Side-chain swaps in a nanobody against the phosphatase stp

The target is the serine/threonine phosphatase stp from Bacillales.

Target sequence: MIKTVHVSHVGCVRPVNEDSVFVSTLEHGYTLGVVADGMGGHLAGDTASRLAVDTVAEDLSSLEQDMSMESIRAALGDAILHANAVIYREASADERLHNMGTTIVAVLLRGSEGYIGHIGDSRAYKVVPGQVIRLTDDHTLVNELFKSGQITEDQLETHPRKNVLSRALGTDVDVTVELTPVTIGEGEVLLLCSDGLSNRVSRELIGQISGSLDLPLEERADRLLQLALLAGGEDNITVAMFEHQEEVVGQRIKGWDS

Starting nanobody, numbered sequentially along the chain: QVQLQESGGGLVQAGGSLRLSCAASGSDFPFNLMGWYRQAPGKEREFVAAIDPGGNPDYADSVKGRFTISRDNAKNTVYLQMNSLKPEDTAVYYCAVVGKDGSARLYWGQGTQVTVSS

All structures and binding outcomes here are computed predictions, with no experimental measurements behind them.

1. Q: The swap D52N alters binder CDR2, where D52 forms a salt bridge with target R223. If this design were built, would it beat the starting nanobody at binding the target? A: Probably not; it is predicted to fall far short, and the start remains the best design so far. The nanobody no longer has a reliable placement on the target. Asparagine is close to aspartate in size but uncharged, which suggests that the negative charge facing target R223 is important.

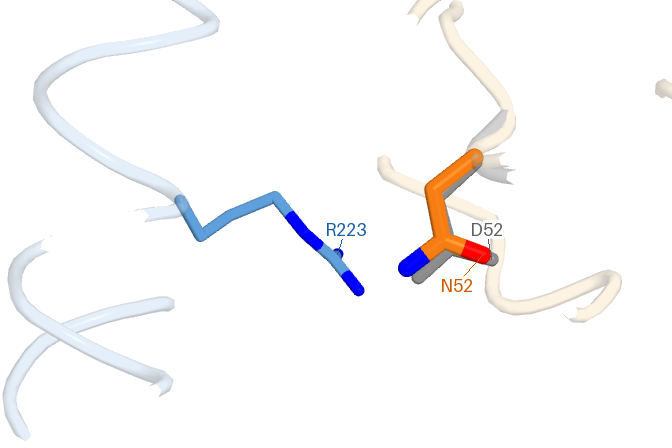
D52N near target R223, with the variant laid onto the earlier pose, the old side chain gray, the new one orange and the target residue blue. In every panel, a dashed line is a polar contact in that particular model; some don't hold up in repeat predictions, and the text doesn't count them.

2. Q: In D58Y/S103T/A104L, binder D58 in CDR2 starts out against target R223, forming a salt bridge. In CDR3, S103 has no steady contact and A104 rests on target L229. Is binding impaired by these swaps? A: Not at all; predicted binding is enhanced, and this becomes the best design so far. Binder Y58 lies against target L205, I209 and L227, T103 makes a backbone hydrogen bond to target H9, and L104 reaches target L225. Target Q226 gains a backbone hydrogen bond with binder L33 and contact with binder V98. However, binder N32 and Y37 lose hydrogen bonds, and binder D61 comes near the like-charged target E204. Covering more nonpolar helix surface plausibly outweighs these costs, though no single swap can take the credit.

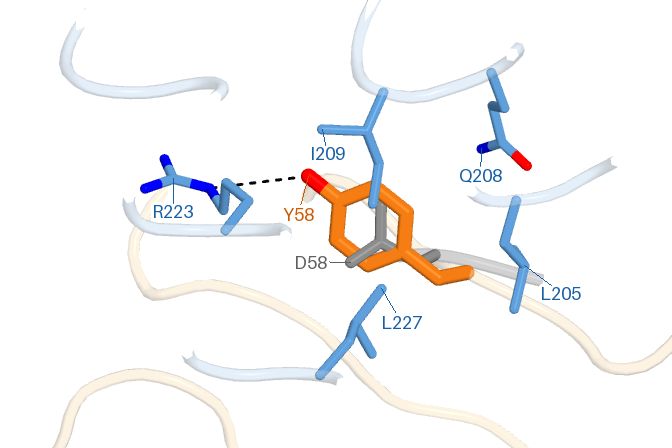
D58Y with target L205, Q208, I209, R223 and L227.

3. Q: N32Q/Y58P/L104F changes binder N32 in CDR1, which touches target Q226; Y58, which covers target L205, I209 and L227; and L104, which meets target L225. Would this design hurt the binder's grip? A: Yes, it is expected to weaken binding greatly, and the swaps are dropped. No dependable model of the complex emerges. Proline removes the aromatic ring and may distort CDR2, but either of the other swaps could contribute.

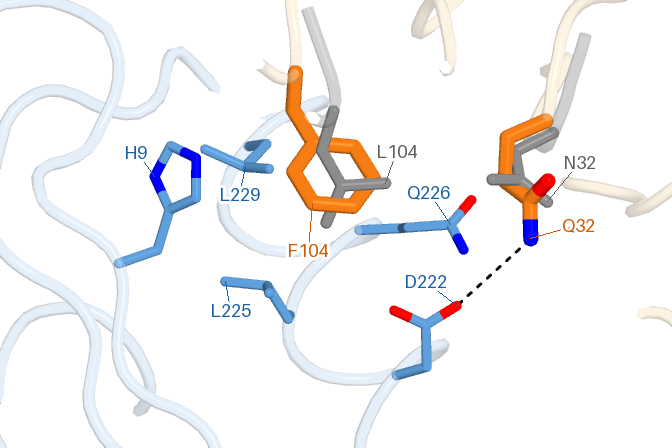
L104F and N32Q with target H9, D222, L225, Q226 and L229.

4. Q: L33P/V98D/T103V replaces binder L33 in CDR1, which touches target Q226 and L227 and makes a backbone hydrogen bond to the former. In CDR3, V98 touches target Q226 and T103 has a backbone hydrogen bond to target H9. Can I order this design without worrying about losing binding? A: No, predicted binding drops sharply, so it is set aside. Its position on the target is uncertain. Proline lacks a backbone NH and aspartate brings charge near target leucines, so either could be costly, but the swaps' effects cannot be separated here.

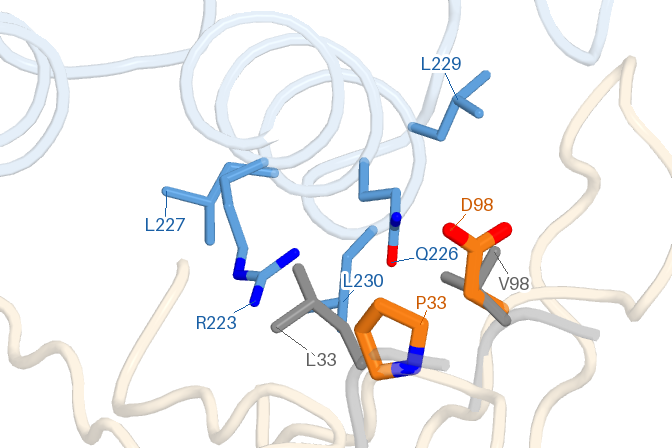
L33P and V98D laid onto the earlier pose, with target R223, Q226, L227, L229 and L230.

5. Q: T103L alone changes the binder CDR3 residue that makes a backbone hydrogen bond to target H9. Is it predicted to improve on the best design so far? A: No, it is a predicted step backward, and threonine stays. Binder L103 only grazes target H9, and the hydrogen bond is gone. Because that bond involves the backbone, leucine may act indirectly by shifting the loop.

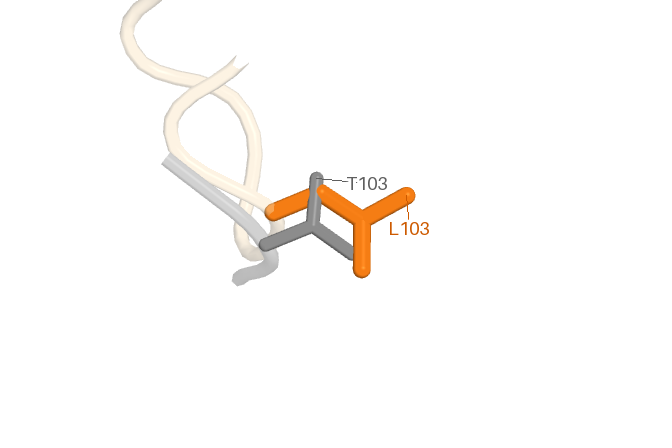
T103L, with no target residue close enough to draw.

6. Q: L33D/Y58R/L104F alters binder L33, which sits on target Q226 and L227; Y58, on target L205, I209 and L227; and L104, on target L225. If built, would it bind better than the best design so far? A: Probably not; it is computed to fall well short and is discarded. No convincing binding arrangement is found. Putting charges against nonpolar surface is a likely cause, and binder R58 might also repel target R223, though neither effect is isolated.

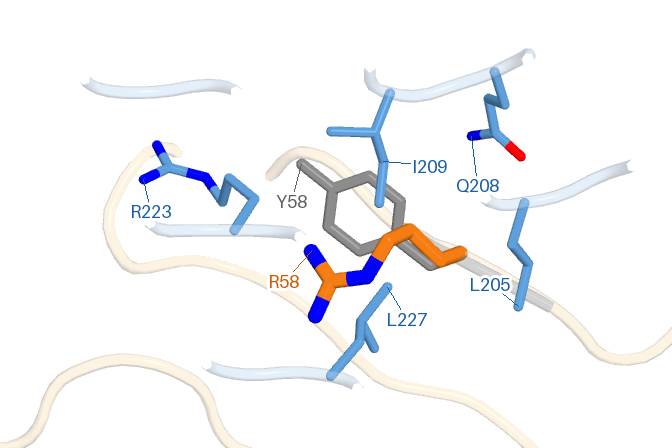
Y58R laid onto the earlier pose, with target L205, Q208, I209, R223 and L227.

7. Q: Before Y58N/Y59Q/T103E, binder Y58 covers target L205, I209 and L227, its CDR2 neighbour Y59 just brushes target L205, and T103 has its backbone bond to target H9. Do these swaps impair binding? A: Yes, modelled binding is impaired, and none is kept. Binder N58 still touches target L205 and I209 and hydrogen-bonds to target Q208 and R223. Binder Q59 adds a backbone hydrogen bond to target Q208, while E103 keeps the one to target H9. Position 58 loses target L227, however, and binder L104 leaves target L225. The new polar bonds may not repay the cost of shedding water and losing the ring, although the blame could be shared.

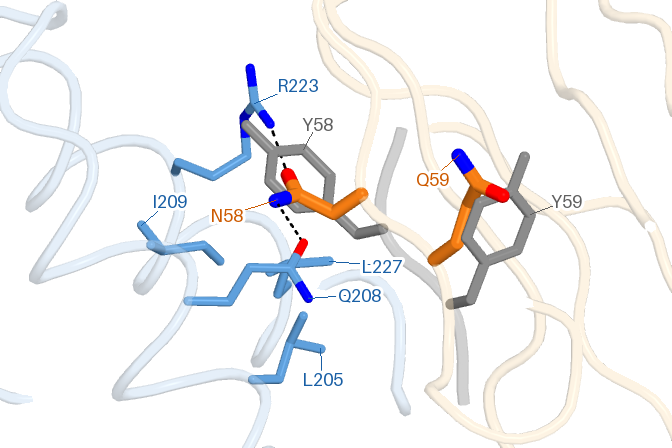
Y58N and Y59Q with target L205, Q208, I209, R223 and L227.

8. Q: L33N/A50V/Y58F changes binder L33, against target Q226 and L227; A50 in CDR2, which scarcely reaches target L227 and L230; and Y58, against target L205, I209 and L227. Would it loosen the binder's grip? A: Yes, binding is predicted to be much weaker, and the design is dropped. It cannot be placed on the target with confidence. Asparagine may be too polar for position 33, or valine may crowd the interface, but the cause is unresolved.

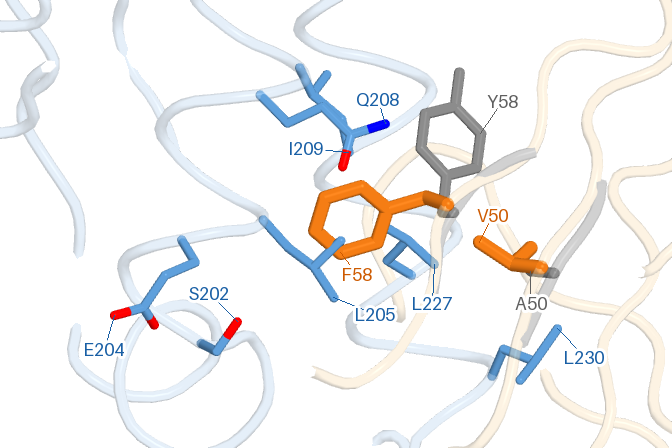
Y58F and A50V laid onto the earlier pose, with target residues including L205, I209, L227 and L230.

9. Q: L33A shortens binder L33, which contacts target Q226 and L227 and makes a backbone hydrogen bond to the former. Can I order it and expect to keep binding intact? A: No, predicted binding drops, so leucine stays. Binder A33 keeps its bond and contact with target Q226 and touches target L230, but both it and binder framework residue F47 lose target L227. The longer side chain probably helps by filling the space over that leucine.

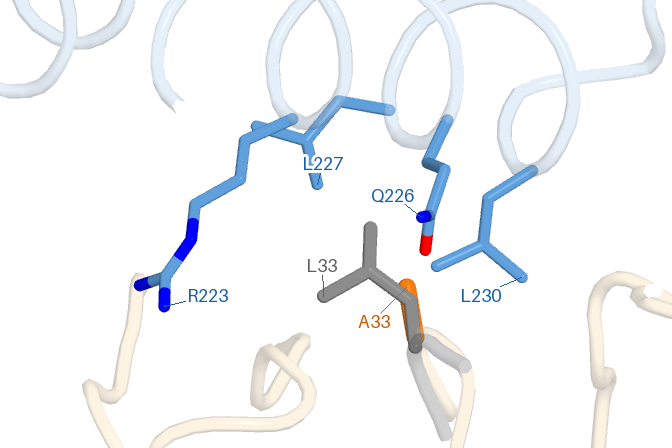
L33A with target R223, Q226, L227 and L230.

10. Q: G102Y puts a ring on binder G102, a CDR3 residue with no steady target contact. Is this a predicted improvement on the best design so far? A: No, the prediction is a large step backward, and glycine is retained. Binder Y102 finds no steady partner either, while binder N32 and Y37 regain hydrogen bonds to target Q226 and A231, respectively. The contacts do not explain the loss. Glycine may allow a loop shape that tyrosine cannot easily adopt.

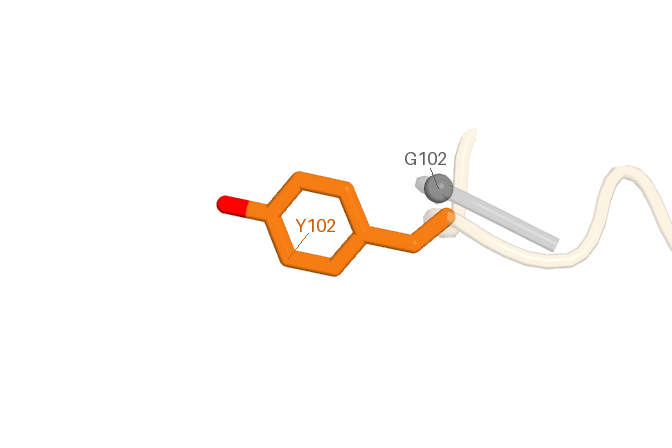
G102Y, with no target residue near enough to show.

11. Q: L33P on its own replaces the binder leucine that rests on target Q226 and L227 and shares a backbone hydrogen bond with the former. Assuming it were built, would it outdo the best design so far? A: Probably not; predicted binding falls far short, and the swap is rejected. No trustworthy pose remains, so this swap alone could account for design 4. Alanine keeps the backbone bond and costs less, suggesting that proline disturbs the main chain as well as removing leucine's contacts.

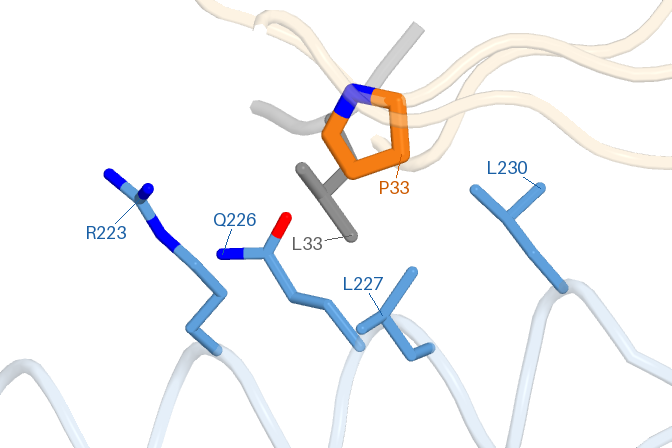
L33P with target R223, Q226, L227 and L230.

12. Q: N32Q/L33E/L106W changes binder N32, touching target Q226; L33, touching target Q226 and L227; and L106 in CDR3, touching target C12. Is binding impaired? A: Yes, severely in the prediction, and the swaps are left behind. The nanobody adopts a different pose, in which Q32 has no steady contact and E33 forms a salt bridge with target R161. Binder W106 lies against target L141 and L145 and hydrogen-bonds to the backbone of the former. These contacts apparently make a poor substitute for the original interface, though no one swap can be blamed.

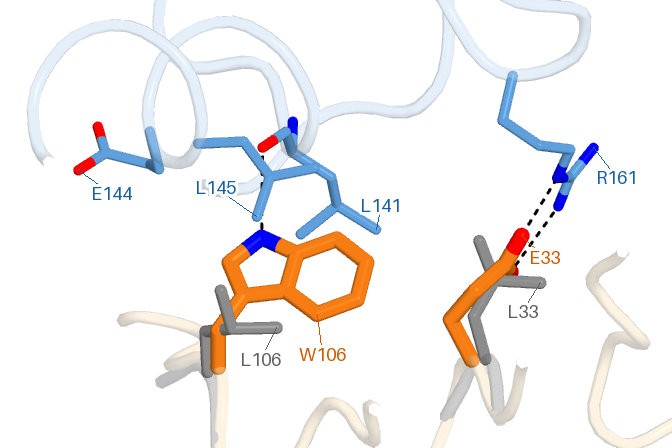
L33E and L106W with target L141, E144, L145 and R161, the earlier binder laid onto the variant's pose.

13. Q: G35R/Y58N/V98Q replaces binder G35 in CDR1, in faint contact with target L230; Y58, on target L205, I209 and L227; and V98, on target Q226. Would it hurt the binder's hold on the target? A: Yes, computed binding weakens greatly, and the design is set aside. There is no reliable complex to inspect. Design 7 keeps a pose with Y58N, so suspicion falls on the other swaps, especially a bulky arginine where glycine leaves room for target L230.

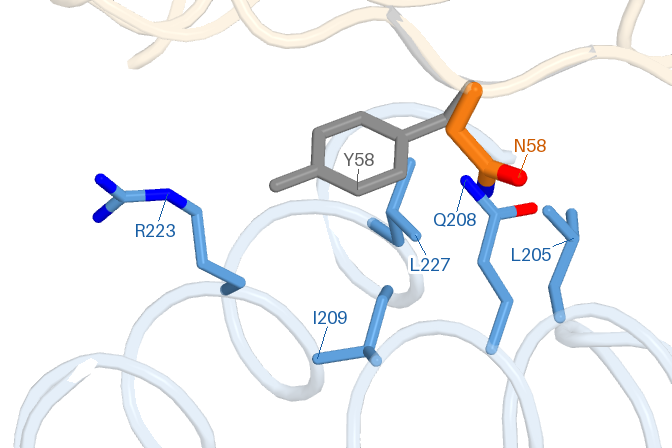
Y58N laid onto the earlier pose, with target L205, Q208, I209, R223 and L227.

14. Q: N32M gives binder N32, which leans on target Q226, a flexible nonpolar side chain. Can I order it without fear of losing binding? A: Yes, binding is predicted to improve, making this the best design so far. Binder M32 only skims target R223 and Q226, and the backbone hydrogen bond to target H9 passes from binder T103 to L104. These contacts offer no clear explanation; a subtle change in how the loops sit is one possibility.

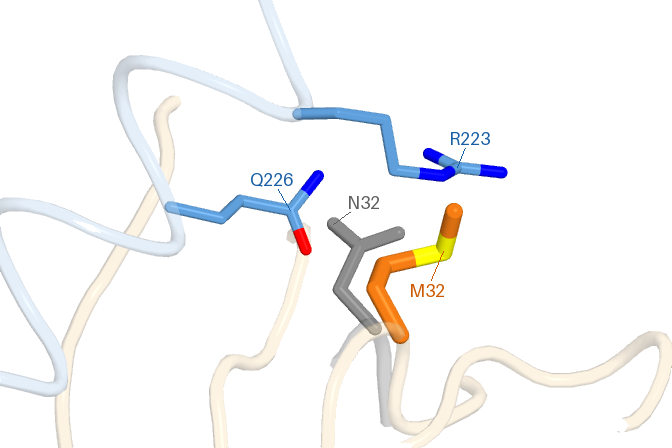
N32M with target R223 and Q226.

15. Q: L106S puts a small polar residue in place of binder L106, which now contacts target C12 and L229. Is it predicted to improve on the best design so far? A: Yes, it is a predicted improvement and is carried forward. Binder S106 hydrogen-bonds to the backbone of target L229, which binder V98 also touches. Binder Y37 regains contact with target L230 and its hydrogen bond to the backbone of target A231. Losses include binder E44's salt bridge to target R200 and binder Y58's contact with target L227. Serine may suit this helix end because it can pair with exposed backbone and leave its neighbours room to settle.

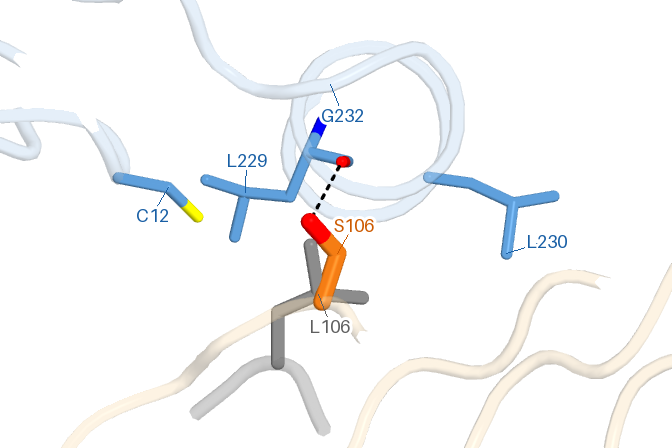
L106S with target C12, L229, L230 and G232.

16. Q: P57T replaces binder P57 in CDR2, which only grazes target Q208. If built, would it beat the best design so far? A: Probably not; the two are predicted to be about even, and proline stays. Binder T57 makes similarly slight contact with target Q208, suggesting that neither side chain contributes much at this edge.

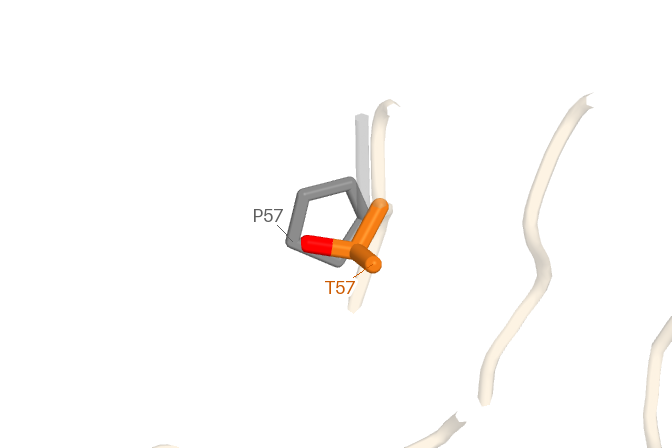
P57T, with no target residue close enough to draw.

The overall best is design 15, which carries N32M/D58Y/S103T/A104L/L106S. It is predicted to bind far better than the start, with a confidently modelled interface.

Final sequence: QVQLQESGGGLVQAGGSLRLSCAASGSDFPFMLMGWYRQAPGKEREFVAAIDPGGNPYYADSVKGRFTISRDNAKNTVYLQMNSLKPEDTAVYYCAVVGKDGTLRSYWGQGTQVTVSS

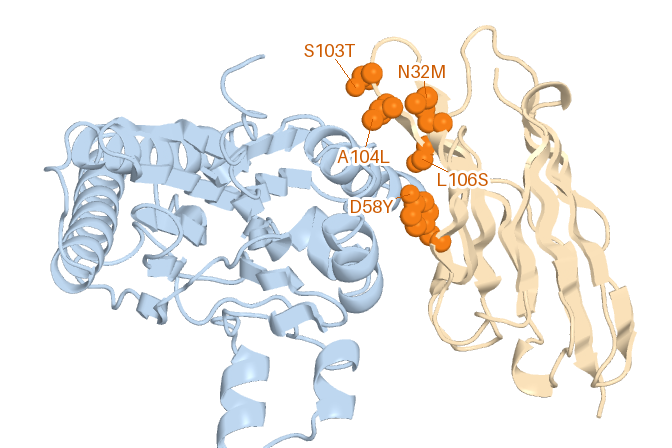
The whole final complex, with the target pale blue, the binder pale orange and side chains that differ from the start as orange spheres.

The predictions favor a binder that covers the target's nonpolar helix surface, made up of L205, I209, L225, L227, L229 and L230, and adds polar bonds around it. The clearest preferences are a negative charge at binder position 52, facing target R223, and leucine at binder position 33, lying over target R223, Q226 and L227 with its backbone hydrogen bond intact. Binder Y58, against target I209, and L104, against target L225 and L229, are favored as a group with T103, which hydrogen-bonds to target H9. Single swaps support a small hydrogen-bonding serine at binder position 106 and, for less clear reasons, methionine at 32.

Binder Y37, F47, A96, V98 and W108 complete the nonpolar cover, with Y37 and W108 also bonding to the target's backbone, and binder E44 pairs with target K162. None of these is tested alone. The predictions argue against neutralizing binder D52, putting alanine or proline at 33, using leucine at 103, or replacing G102 with tyrosine, even though that glycine has no steady contact. Less directly, the combined swaps warn against charged or strongly polar side chains at binder positions 33, 35, 58 and 98, which face the target's nonpolar surface.